The target was a CarD-like protein from Clostridia, or possibly one domain of it. Its binding site was almost entirely helical, mixing hydrophobic side chains with polar and charged ones.

Target sequence: MKGSGKMFETGEYVVYGRTGICQVTGVTTMRVDGSSGEKLYYVLRPGGETDGKIFTPVEGGKQVLRGIITREEAERLIDEIPSIETLSIENEKFREDSYKKCIRTCECRDLLRIIKTIYVRKQARLSHGKKTTATDERYLKLAEDHLYSEFSMLLDIPKEHMADYIEQRVHQQKEAEEQVCAV

Starting nanobody sequence: EVQLVESGGGVVQPGGSLRLSCAASGFSISSYSLYWYRQAAGIERELIASISTSGFTNYVDSVKGRFTISRDNSENTMYLQMNSLRAEDTGLYYCAAARWKSLSVPIIEEYWGQGTLVTVSS

All structures and binding effects described here were computed, and none was measured in a laboratory. Each trial modified the best design so far, called the incumbent. Residues are numbered sequentially along each chain, without an antibody numbering scheme.

## Trial 1: Positions 50 and 51

Changing serine 50 to threonine and isoleucine 51 to proline gave a far lower predicted affinity than that of the starting design, which remained the incumbent. In CDR2, Ser50 had hydrogen-bonded to the target's Gln168, while Ile51 only grazed it. The variant could not be placed reliably on the target. Proline may have distorted the backbone, although neither substitution was tested alone.

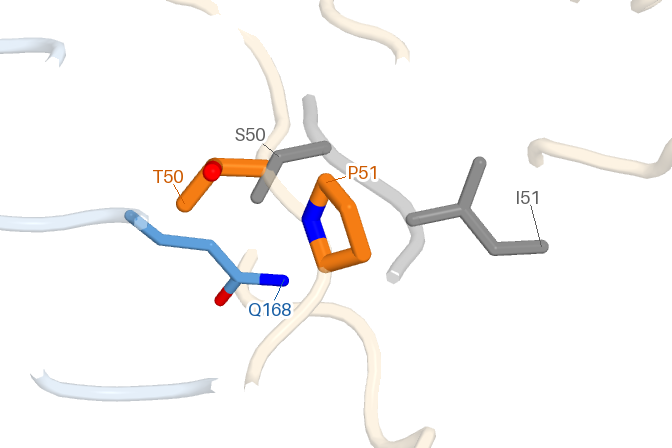
Serine 50 to threonine and isoleucine 51 to proline are overlaid on the earlier pose near target Gln168, with old side chains gray, new ones orange and target residues blue. Each close-up shows one of several predicted models, with close polar atoms joined by dashes; the discussion ignores those that don't recur across predictions.

## Trial 2: Position 56

After substitution of phenylalanine 56 to leucine, the target was predicted to be bound much less well. This CDR2 ring had rested against the target's Ile157, His161, Asp164 and Tyr165. No dependable binding arrangement emerged with leucine, suggesting that a smaller hydrophobic group could not cover the patch. Phe56 stayed.

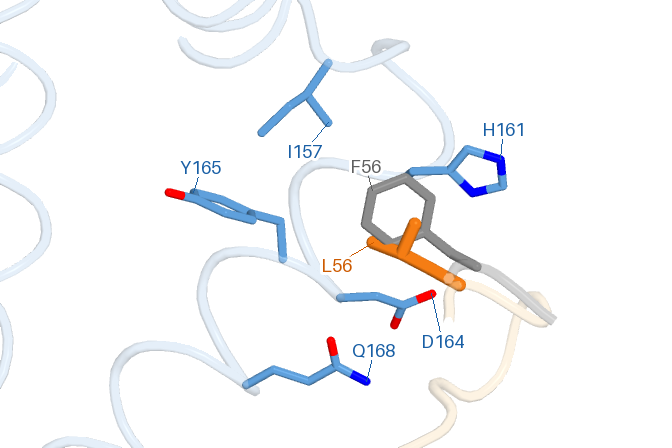
Phenylalanine 56 to leucine is shown with target Ile157, His161, Asp164 and Tyr165.

## Trial 3: Position 103

The modelled effect of changing leucine 103 to glycine was a large loss of binding, so the incumbent stood. Leu103, in CDR3, had leaned on the target's Tyr119. Glycine removes the side chain and loosens the backbone, and either effect might explain why the variant's placement became uncertain.

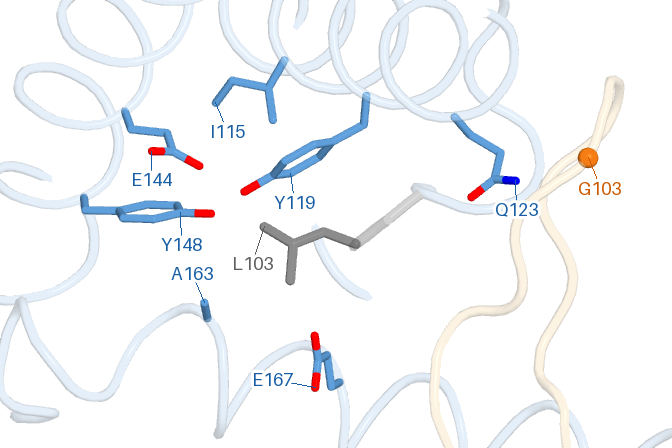
Leucine 103 to glycine is overlaid on the earlier pose near target Tyr119, Ala163 and Glu167.

## Trial 4: Position 103 again

Changing leucine 103 to valine was expected to lower affinity sharply, and it was discarded. Again, no reliable complex emerged. Valine is hydrophobic but shorter than leucine, and in this version of the loop it may have fitted poorly against the target's Tyr119.

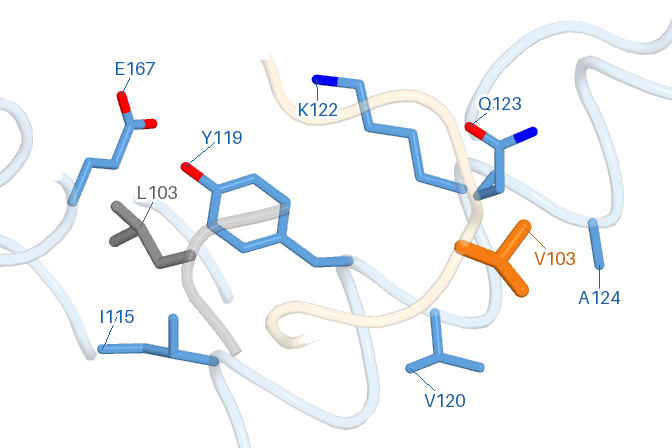
Leucine 103 to valine is overlaid on the earlier pose near target Tyr119, Gln123 and Glu167.

## Trial 5: Positions 58 and 104

By the model's reckoning, changing asparagine 58 to arginine and serine 104 to tyrosine made a stronger binder, which became the incumbent.

In CDR2, Asn58 had only brushed the target's Tyr165 and Gln168. The longer arginine lay against Tyr165 and hydrogen-bonded to Gln172, despite the nearby positive charge of target Arg169. In CDR3, Ser104 had touched only target Lys116. Tyrosine also reached the target's Ile81, Ile115, Tyr119 and Ile166 and hydrogen-bonded to Tyr148. A ring tipped with a hydroxyl plausibly suited this largely hydrophobic pocket, but the gain belonged to the pair of substitutions.

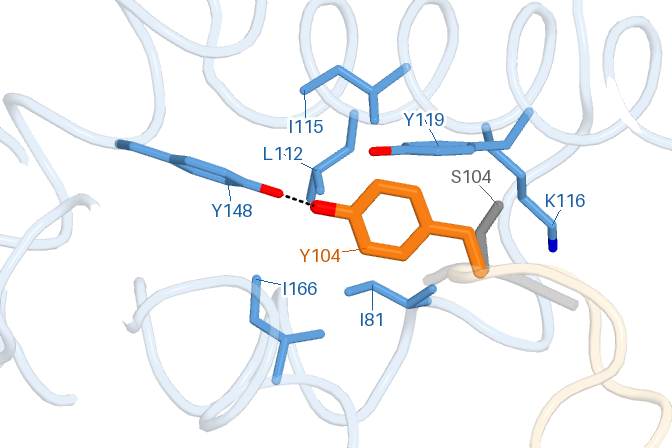
Serine 104 to tyrosine is shown with target Ile81, Ile115, Lys116, Tyr119, Tyr148 and Ile166.

## Trial 6: Positions 56 and 58

With phenylalanine 56 to leucine and arginine 58 to lysine, predicted affinity fell far below the incumbent's, and neither was kept. Both original residues had contacted the target's Tyr165, and the variant had no trustworthy placement. Lysine preserved the charge, while the leucine, already damaging alone, could have accounted for the loss.

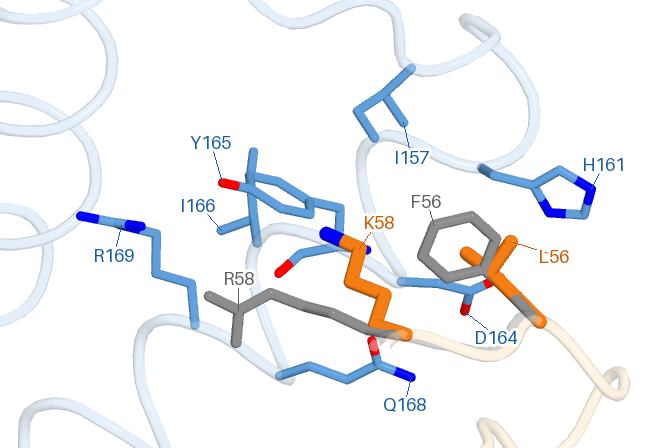
Phenylalanine 56 to leucine and arginine 58 to lysine are overlaid on the earlier pose near target Tyr165, Gln168 and Arg169.

## Trial 7: Positions 54, 56 and 104

Following serine 54 to methionine, phenylalanine 56 to tryptophan and tyrosine 104 to leucine, the target was expected to be held far more weakly. These substitutions removed hydroxyls suited to bonding with the target's Asp164 and Tyr148, and enlarged the ring at binder position 56. Without a credible complex, the cause stayed unresolved. The incumbent remained.

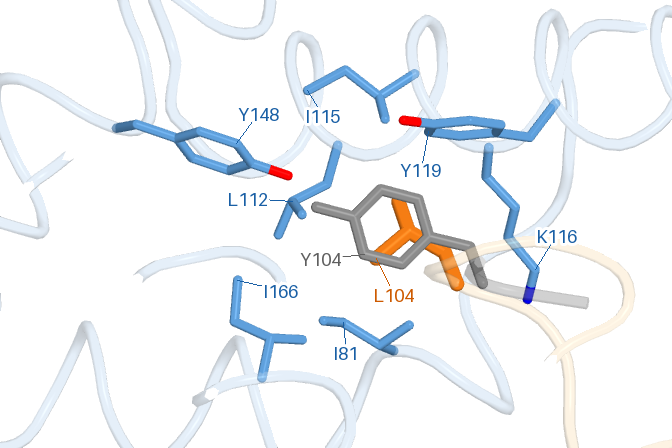
Tyrosine 104 to leucine is shown with target Ile81, Ile115, Tyr119 and Tyr148.

## Trial 8: Positions 35, 56 and 100

Together, tyrosine 35 to tryptophan, phenylalanine 56 to tyrosine and tryptophan 100 to tyrosine greatly reduced computed binding and were rejected. In CDR1, Trp35 kept the contacts with target Gln168 and His171. However, Tyr56 lost target Ile157, and Tyr100 in CDR3 traded target Val170 for His171. Losing two hydrophobic contacts may have mattered, even though every replacement was aromatic.

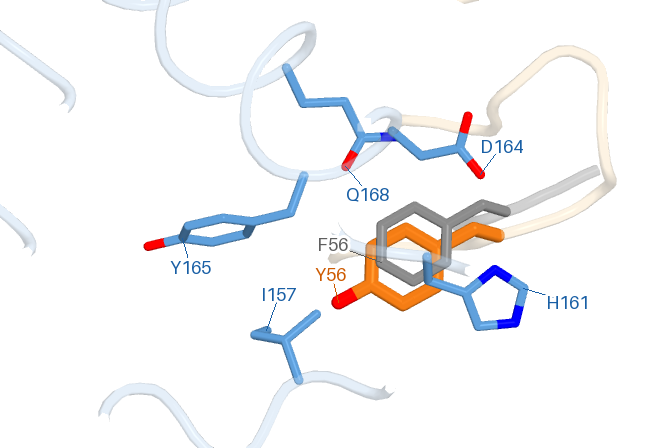
Phenylalanine 56 to tyrosine is shown with target Ile157, His161, Asp164 and Tyr165.

## Trial 9: Positions 54 and 110

Changing serine 54 to arginine and glutamate 110 to serine was expected to lower affinity, so the incumbent stayed. Arg54, in CDR2, replaced a hydrogen bond to target Asp164 with a salt bridge. Ser110, in CDR3, removed a negative charge near target Glu175 and Glu178 but made no lasting contact. Both changes looked electrostatically favorable, so the contacts did not explain the loss.

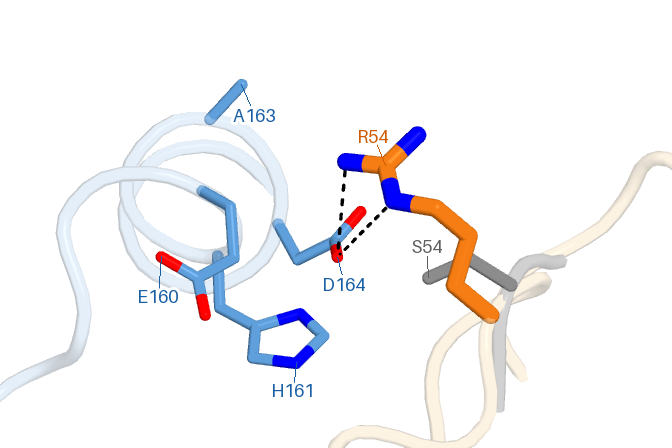
Serine 54 to arginine is shown with target Glu160, His161 and Asp164.

## Trial 10: Positions 52 and 108

The variant carrying serine 52 to lysine and isoleucine 108 to leucine was modelled as a far weaker binder and set aside. Ser52 in CDR2 had hydrogen-bonded to target Asp164, and Ile108 in CDR3 had touched target Lys174. The variant's position was uncertain. Lysine may have been too long for the space, despite its complementary charge.

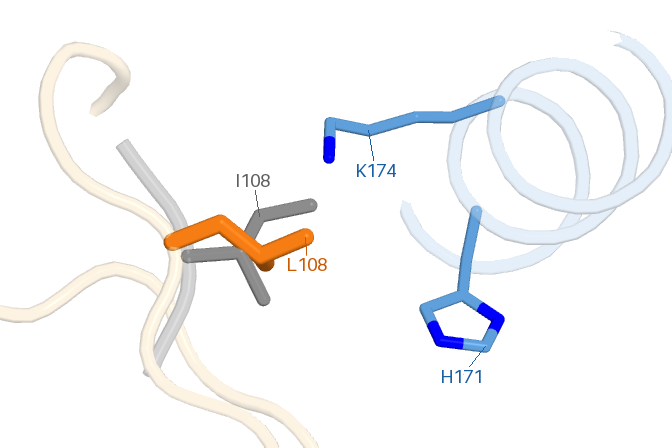
Isoleucine 108 to leucine is overlaid on the earlier pose near target His171 and Lys174.

## Trial 11: Positions 58, 104 and 109

With arginine 58 to asparagine, tyrosine 104 to serine and glutamate 109 to aspartate, predicted affinity was far lower, leaving the incumbent in place. The two reversions gave up the hydrogen bonds to target Gln172 and Tyr148 and most of the pocket contacts. Binder position 109 made no persistent contact in either form, so the reversions were the likelier cause.

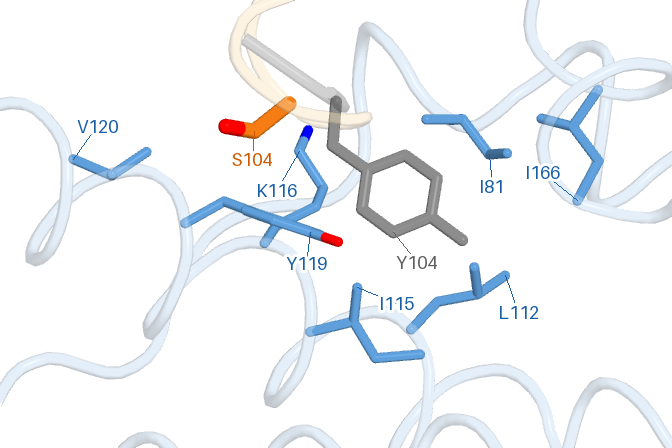
Tyrosine 104 to serine is shown with target Ile81, Ile115, Lys116 and Tyr119.

## Trial 12: Positions 56 and 102

After phenylalanine 56 to glycine and serine 102 to arginine, the target was predicted to be bound far less tightly, and both were dropped. Ser102 in CDR3 had rested against target Gln123. No convincing complex emerged, consistent with a need for the Phe56 ring, though the bulky arginine may have contributed.

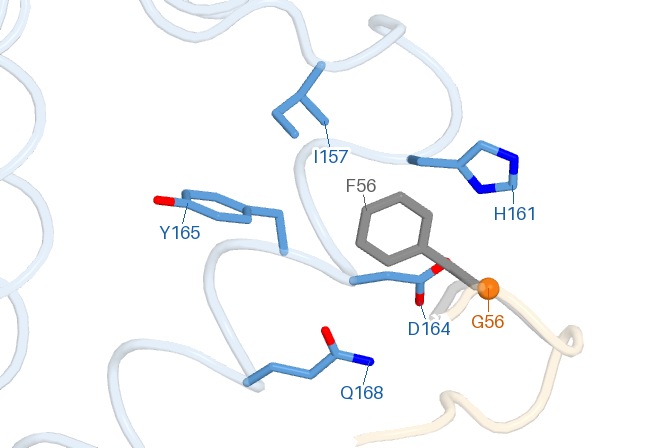
Phenylalanine 56 to glycine is overlaid on the earlier pose near target Ile157, His161 and Tyr165.

## Trial 13: Positions 98 and 104

The computed effect of alanine 98 to leucine and tyrosine 104 to methionine was a steep reduction in binding, so the incumbent held. Leu98 in CDR3 made fuller contact with target His171, but the binder's Tyr37 lost its packing there. Met104 retained only target Ile81 and Lys116, suggesting that a flexible chain replaced the ring and hydroxyl poorly.

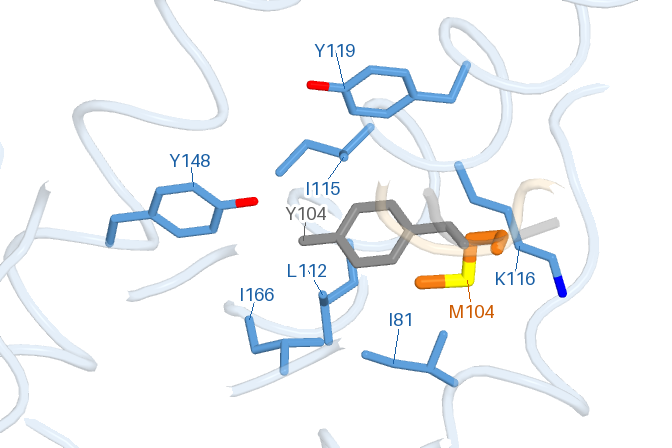
Tyrosine 104 to methionine is shown with target Ile81, Lys116, Tyr119 and Tyr148.

## Trial 14: Positions 54, 101 and 103

Changing serine 54 to threonine, lysine 101 to arginine and leucine 103 to valine was expected to raise affinity, and all three were carried forward. Thr54 preserved the hydrogen bond to target Asp164. Arg101 in CDR3 added one to target Gln123, which lysine had merely touched. Val103 met the target's Ile166, Glu167 and Val170 instead of Tyr119 and Ala163, while the binder's Val105 gained contact with target Tyr119 and Gln123.

The same valine had been strongly unfavorable in trial 4. Its new neighbors, including Tyr104, may have seated the loop differently, or the accompanying substitutions may have outweighed its cost.

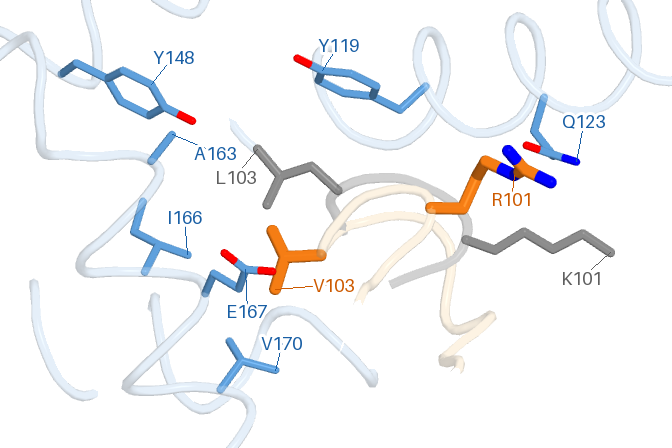
Leucine 103 to valine and lysine 101 to arginine are shown with target Tyr119, Gln123, Ile166, Glu167 and Val170.

## Trial 15: Position 106

By the model's estimate, changing proline 106 to glycine produced a stronger binder than the incumbent, and it was kept. Neither residue made sustained contact with the target, so direct interactions did not explain the gain. Glycine's backbone freedom may have helped CDR3 settle.

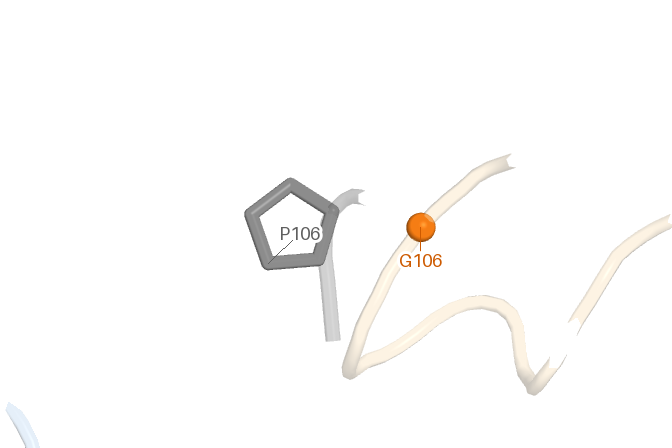
Proline 106 to glycine is shown, with no target residue near enough to draw.

## The resulting design

The best design came from trial 15 and was predicted to bind far better than the start. It carried Thr54, Arg58, Arg101, Val103, Tyr104 and Gly106.

Final sequence: EVQLVESGGGVVQPGGSLRLSCAASGFSISSYSLYWYRQAAGIERELIASISTTGFTRYVDSVKGRFTISRDNSENTMYLQMNSLRAEDTGLYYCAAARWRSVYVGIIEEYWGQGTLVTVSS

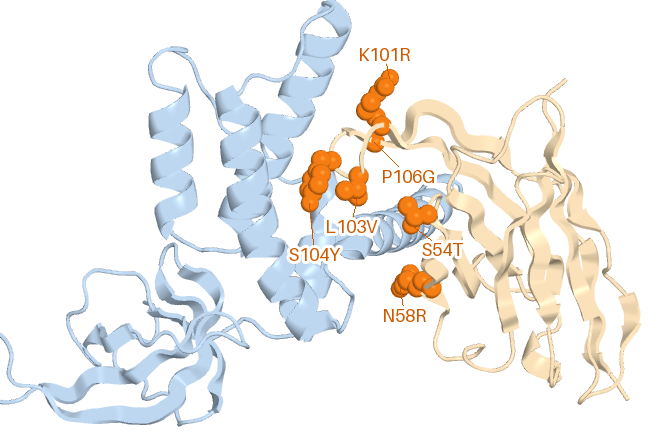
The final complex is shown with the target pale blue, the binder pale orange and side chains differing from the start as orange spheres.

The predictions favored two aromatic anchors on the binder: phenylalanine at 56, against the target's Ile157 and Tyr165, and tyrosine at 104, filling a hydrophobic pocket and bonding to target Tyr148. Around these, they favored small hydroxyl side chains at binder positions 50, 52 and 54, facing target Gln168 and Asp164, and arginines at 58 and 101, reaching target glutamines. The preferred CDR3 also had hydrophobic Trp100, Val103 and Val105, followed by a flexible Gly106.

The predictions argued against replacing either anchor, placing long side chains at 52 or 54, introducing proline at 51, or shortening residue 103 alone in the starting loop. Apart from those at 56, 103 and 106, these preferences rested on combined substitutions or modelled contacts and were less certain.